# Tuning a minibinder for an adenine-specific DNA methyltransferase

The starting design is a 63-residue minibinder that lays three helices against an adenine-specific DNA methyltransferase. Every structure and outcome here comes from computer prediction, not from an experiment.

Target sequence: MKYDIIYADPPWAYRQKGRGAAENHYPVMTTDELIRLPIRDIASDKAICFMWATFPNYMEAVRLMQAWGFEYKTAAFIWVKKYPKSDAHVVGMGAYTRANAEPLLIGISKATRAKQQVISRSIRQIVETNEPEVVEAPKEQHSKKPAIFRNKITELLGDVSRIELFARQRFPGWHAWGNEVESDIILPVQIG

Starting binder: MTREEKRELAKAMLEANGSNSEDIQEILADMFERLKEELGWSDEQVRQFAKNQVRTQKEWKAQ

Computed backbone of the complex, before any changes:
């Protein structure tokens, strides 16, 4: 089966010792291992890839998306995580220095000139959420992304075939692949 | 690039997004500072990123 939307939150391996490399309790893959995933086998000719990154690994995510056969365009969304101001004896300035942003990148399949049409004019790229004070653990787990982004992608592109890679749970209307869910496809992983 | 220039880029992105939130403007300006300081992005890369965000948002609204 081929998908028109590939939505991924890759389990990035840390490059620095001590920043959760070996101590990370979530399964991670190197960029080279991620590159070897056969995404072309499941991507339609008009597929669009949405890939979560962090700003520190932004260019690594662009490299991966391009290796998967997508031309990087921009950050489709920027998730702004706001923390409570009342907890902020914030380092330096005010409470807003306790915010983080994470980009959700978009890339267009290089396989064809056919394009999926944007079908909603009300979608906003900057998406803010109010996070609980307790963003636990100093070595932060690879946190779940807000469910609203699946809805935003569907609002943007319509009811087309769509899969979440590295999924941690299943959602209606989405196929899933990952080691924490019952996967809808077999995607050979060549470790090596 | 000055902090005020980063705020202006953030403001342009927010205006295209339909917002004038000063809190988010500061968060985005902080993001630009980290891109330059931690990742070595040039001023031009930061400006181009902001321009691409504004253009994309406008394209989505024009559909």

Binder helix 1 meets target residues R124 to I126. Helix 2 runs from target V80 and K82 to F55 and P56, while helix 3 covers the target's T74 to I78 strand and the loop around Q125. Each variant is compared with its parent, the best design so far, and all mutations are in the binder.

## Variant 1

Q: Binder T56, in helix 3, rests against target T74 and Q125. What does T to A at position 56 do?

A: The variant is expected to be a much weaker binder and has no reliable placement on the target. Alanine may be too small to fill this spot.

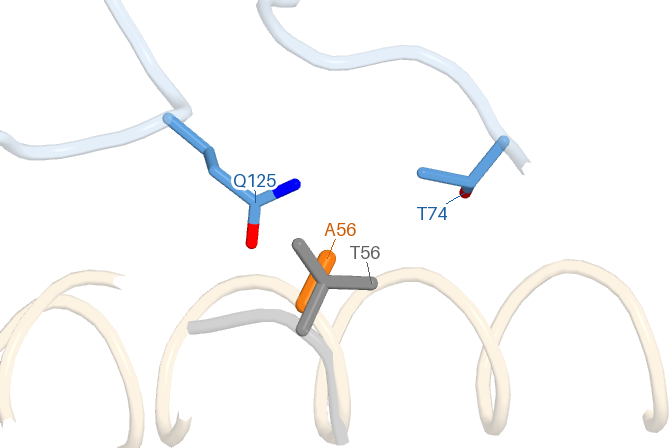
T to A at position 56, overlaid on the parent's pose, with the old side chain gray, the new one orange and target T74 and Q125 blue. Dashes in these pictures mark polar contacts in a single prediction; some don't hold up in repeat predictions, and the text doesn't count them.

## Variant 2

Q: Binder N17 hydrogen-bonds to the target backbone at Q125 and I126, N52 grazes target T74, and Q53 hydrogen-bonds to target T74 and A75. What follows from N to S at position 17, N to E at position 52 and Q to F at position 53?

A: The combination comes out far behind in the prediction, with its pose unresolved. Serine may fall short of the backbone, or phenylalanine may crowd the strand, but no mutation can be singled out.

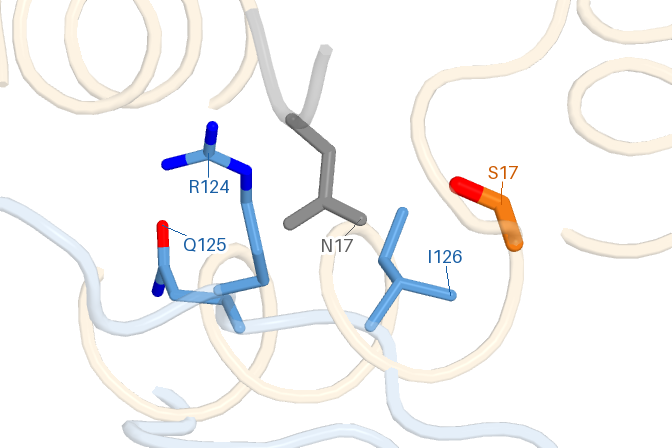
N to S at position 17, overlaid on the parent's pose beside target R124, Q125 and I126.

## Variant 3

Q: In helix 3, binder F49 contacts target F55, Y58, A75 and I78, while binder Q53 and T56 both meet target T74. How do F to Y at position 49, Q to T at position 53 and T to Y at position 56 fare?

A: This is expected to be a weaker binder, and its placement is uncertain. A hydroxyl in a hydrophobic patch or extra bulk at position 56 could contribute.

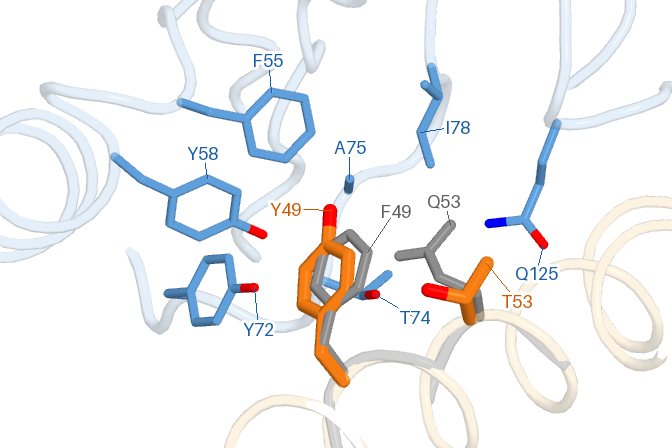
F to Y at position 49 and Q to T at position 53, overlaid on the parent's pose near target F55, T74, A75 and I78.

## Variant 4

Q: Binder Q57, in helix 3, hydrogen-bonds to the backbone of target I123 and Q125. What about Q to K at position 57?

A: It comes out far behind in the prediction, without a dependable pose. Glutamine's amide both donates and accepts hydrogen bonds, so lysine, whose side chain only donates, probably cannot pair with the loop in the same way.

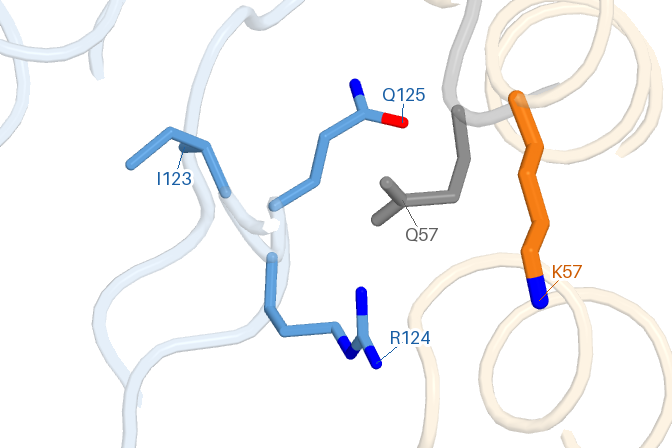
Q to K at position 57, overlaid on the parent's pose beside target I123, R124 and Q125.

## Variant 5

Q: Binder L39, at the end of helix 2, leans on target P56. What does L to A at position 39 do?

A: The variant is expected to be a much stronger binder and becomes the parent. A39 only brushes target F55, Y58 and M59. However, binder L28 and M31 gain contact with target I78, and binder R34 with target F55, while binder F49 leaves target F55 and Y58. The smaller side chain seems to let helix 2 settle closer.

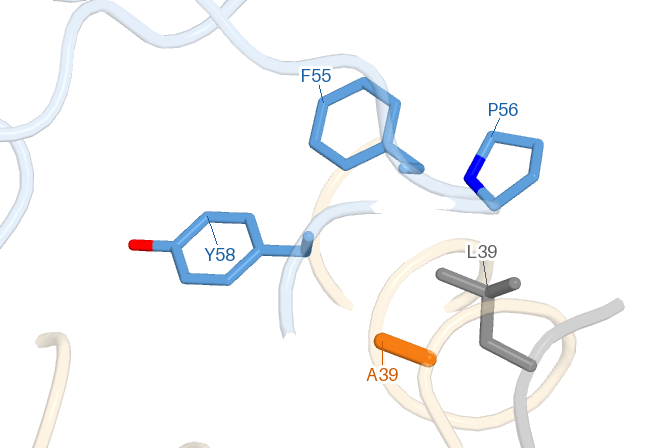
L to A at position 39, with target F55, P56 and Y58.

## Variant 6

Q: Binder I27, in helix 2, sits against target V80 and A99. How does I to Y at position 27 compare?

A: The prediction puts it far behind and settles on no clear pose. A large ring with a polar tip likely fits poorly against these small hydrophobic residues.

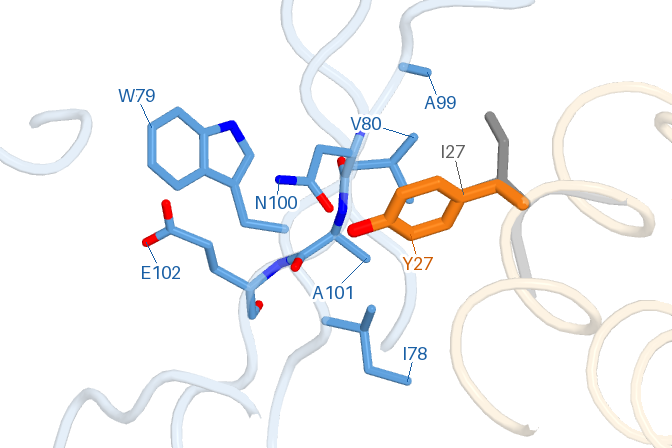
I to Y at position 27, overlaid on the parent's pose near target I78, V80 and A99.

## Variant 7

Q: Binder I24 touches target V80 and E128, E38 touches target F55 and P56, and F49 touches target A75 and I78. What comes of I to V at position 24, E to L at position 38 and F to Y at position 49?

A: A much weaker binder is expected, with no trustworthy pose. Tyrosine at position 49 also appeared in variant 3, making it a suspect, but it is never tested alone.

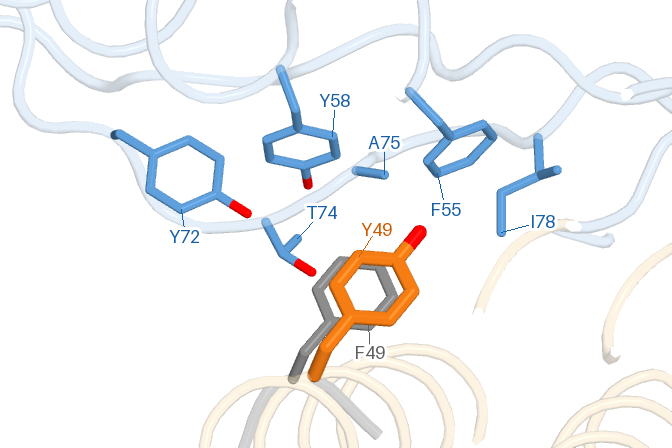
F to Y at position 49, with target F55, Y58, A75 and I78.

## Variant 8

Q: In the parent, binder D23 of helix 2 lies against target Y96. What happens with D to K at position 23?

A: It comes out ahead in the prediction and is carried forward. K23 forms a salt bridge with target D87, suggesting that lysine's length and positive charge suit this edge of the interface.

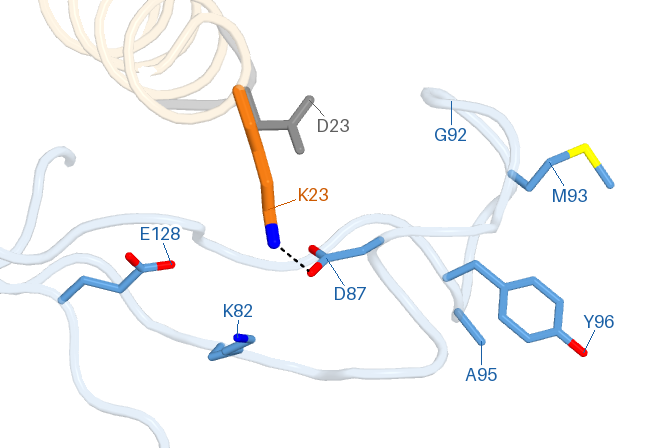
D to K at position 23, with target K82, D87 and Y96.

## Variant 9

Q: Binder E22 has no lasting target contact, loop residue W41 covers target Y58 and M59, and K61 lies against the likewise positive target R124. What do E to K at position 22, W to M at position 41 and K to N at position 61 do?

A: The result is expected to be a stronger binder, and all three are kept. K22 stays free, M41 retains target Y58, and N61 skims target R121. Binder A39 and Q53 gain packing against target Y58 and A75, respectively. Relief of charge repulsion is plausible, though the mutations' contributions cannot be separated.

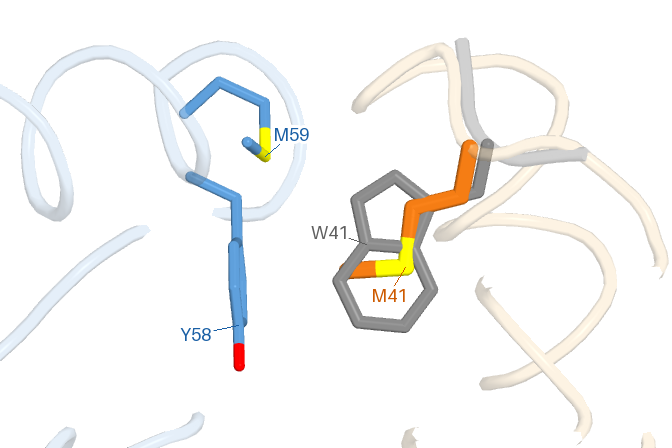
W to M at position 41, with target Y58 and M59.

## Variant 10

Q: Binder W60, in helix 3, nestles among target A76, F77, V118, I123, Q125 and L156. What is the effect of W to V at position 60?

A: The variant comes out far behind in the prediction. V60 makes only glancing contact with target I123, presumably leaving this largely hydrophobic pocket unfilled.

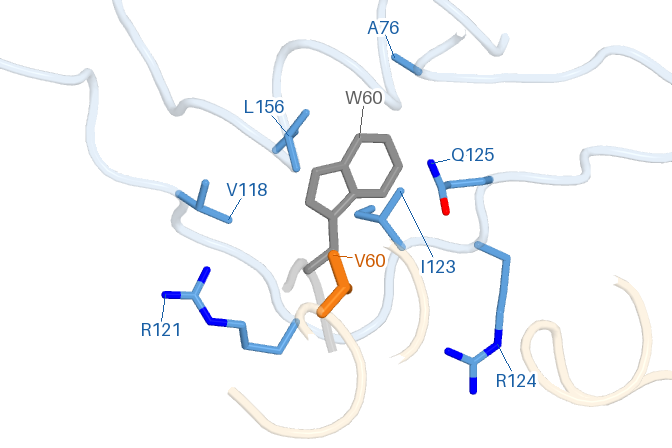
W to V at position 60, with target A76, V118, I123, Q125 and L156.

## Variant 11

Q: Binder Q53 hydrogen-bonds to target T74, Q125 and the backbone of A75. How does Q to A at position 53 fare?

A: It is about level in the prediction, so the parent stays. The backbones of binder A53 and F49 now bond to target Q125 and T74, respectively, and F49 regains target Y58. These contacts may offset the missing amide and a lost backbone bond from binder Q57.

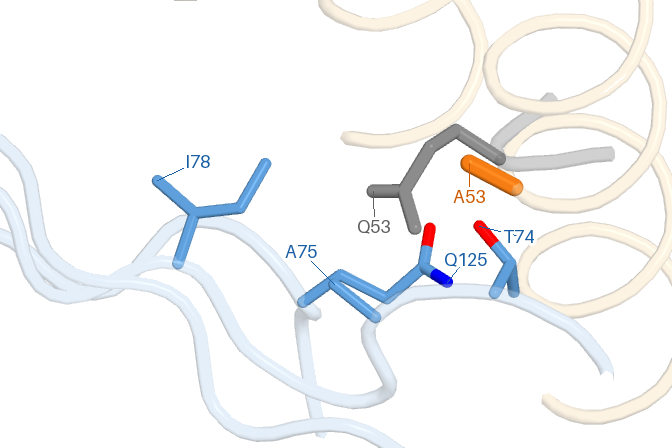
Q to A at position 53, with target T74, A75, I78 and Q125.

## Variant 12

Q: Binder D30, in helix 2, just reaches target T97. What about D to L at position 30?

A: Predicted binding is essentially unchanged, and the mutation is not kept. L30 packs against target T97, while binder Q53 loses its packing on target A75. Hydrophobic contact with this polar loop residue may be worth little.

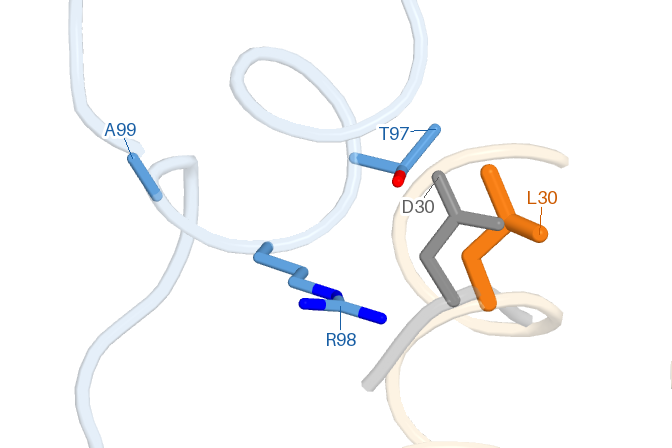
D to L at position 30, with target T97, R98 and A99.

## Variant 13

Q: Binder L14, in helix 1, presses on target I126. What does L to F at position 14 do?

A: This is expected to be a much weaker binder. F14 still meets target I126, as binder L28 now does too, and binder Q53 loses packing on target A75. These contacts do not explain so large a drop.

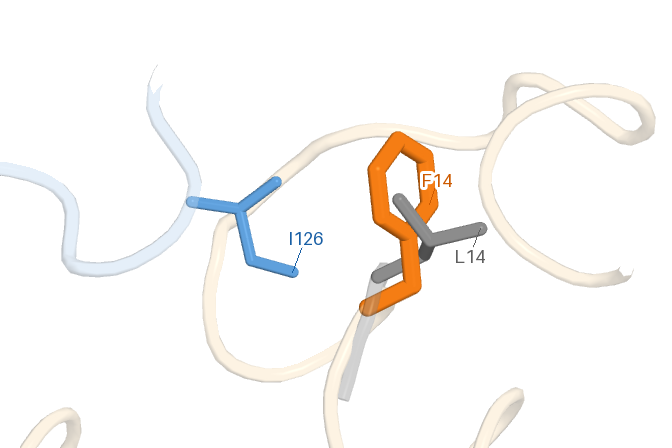
L to F at position 14, with target I126.

## Variant 14

Q: Binder N61, near the end of helix 3, lightly touches target R121. How does N to D at position 61 compare?

A: The two are roughly tied in the prediction, and N61 stays. D61 also only grazes target R121, apparently too loosely to profit from the opposite charge.

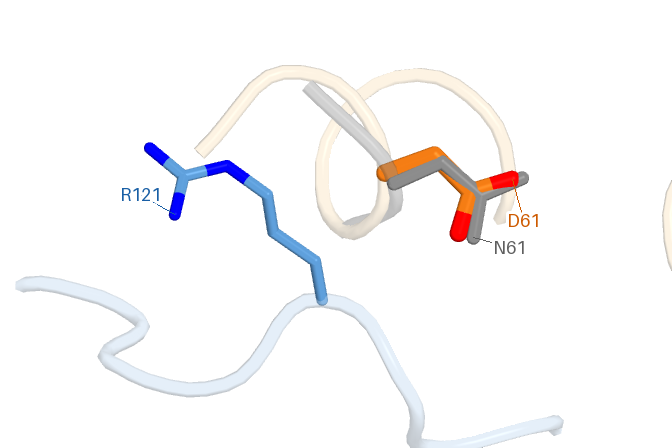
N to D at position 61, with target R121.

## Variant 15

Q: Binder N17 and Q57 hydrogen-bond along target I123 to I126, and binder R34 lies on target F55. What follows from N to S at position 17, R to A at position 34 and Q to Y at position 57?

A: The variant comes out far behind in the prediction. The binder shifts, and although A34 still touches target F55, neither S17 nor Y57 holds a steady contact. Losing both amides is a likely cause, but the mutations are not isolated.

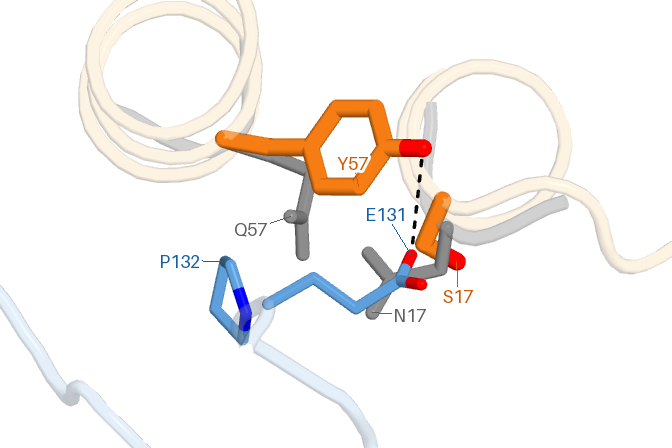
Q to Y at position 57 and N to S at position 17, with the parent overlaid on the variant's pose near target E131 and P132.

## Variant 16

Q: Besides bonding to the target backbone, binder N17 packs against target R124 and I126. What does N to Q at position 17 do?

A: It is expected to bind about as well, and the parent stays. Q17 makes the same contacts, and binder L28 gains target I126. The site seems to tolerate a longer side chain that keeps the amide.

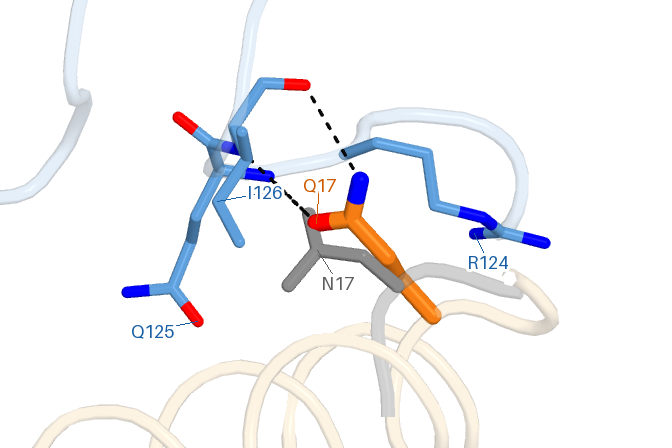
N to Q at position 17, with target R124, Q125 and I126.

## What the target wants

The best design is variant 9, expected to be a much stronger binder than the start. It carries K22, K23, A39, M41 and N61, and its interface is predicted with confidence.

Final binder: MTREEKRELAKAMLEANGSNSKKIQEILADMFERLKEEAGMSDEQVRQFAKNQVRTQKEWNAQ

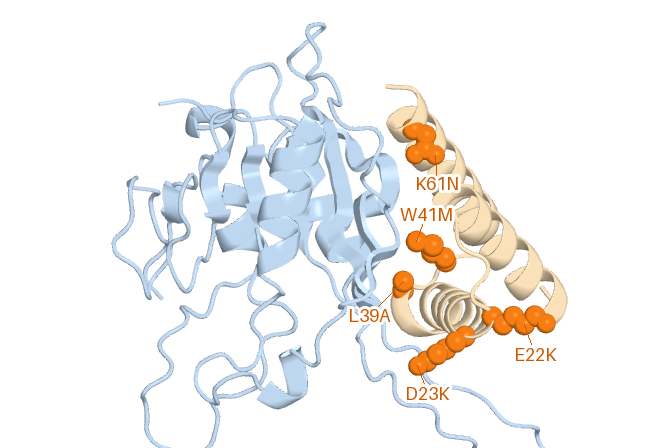
The final complex, with the target pale blue, the binder pale orange and side chains that differ from the start as orange spheres.

The predictions favor a large aromatic, binder W60, in the pocket around target F77 and L156, and amides at binder positions 17 and 57 to pair with the backbone of target I123 to I126. They also favor keeping binder L14, I27 and T56, with a small residue at position 39 and a lysine at position 23 that reaches target D87. Binder positions 30, 53 and 61 tolerate some change.

They disfavor aromatic rings at binder positions 14 and 27, smaller side chains at 56 and 60, and lysine at 57. Serine at 17, tyrosine at 49 and a positive charge at 61 may also be best avoided, though that evidence comes only from combined mutations.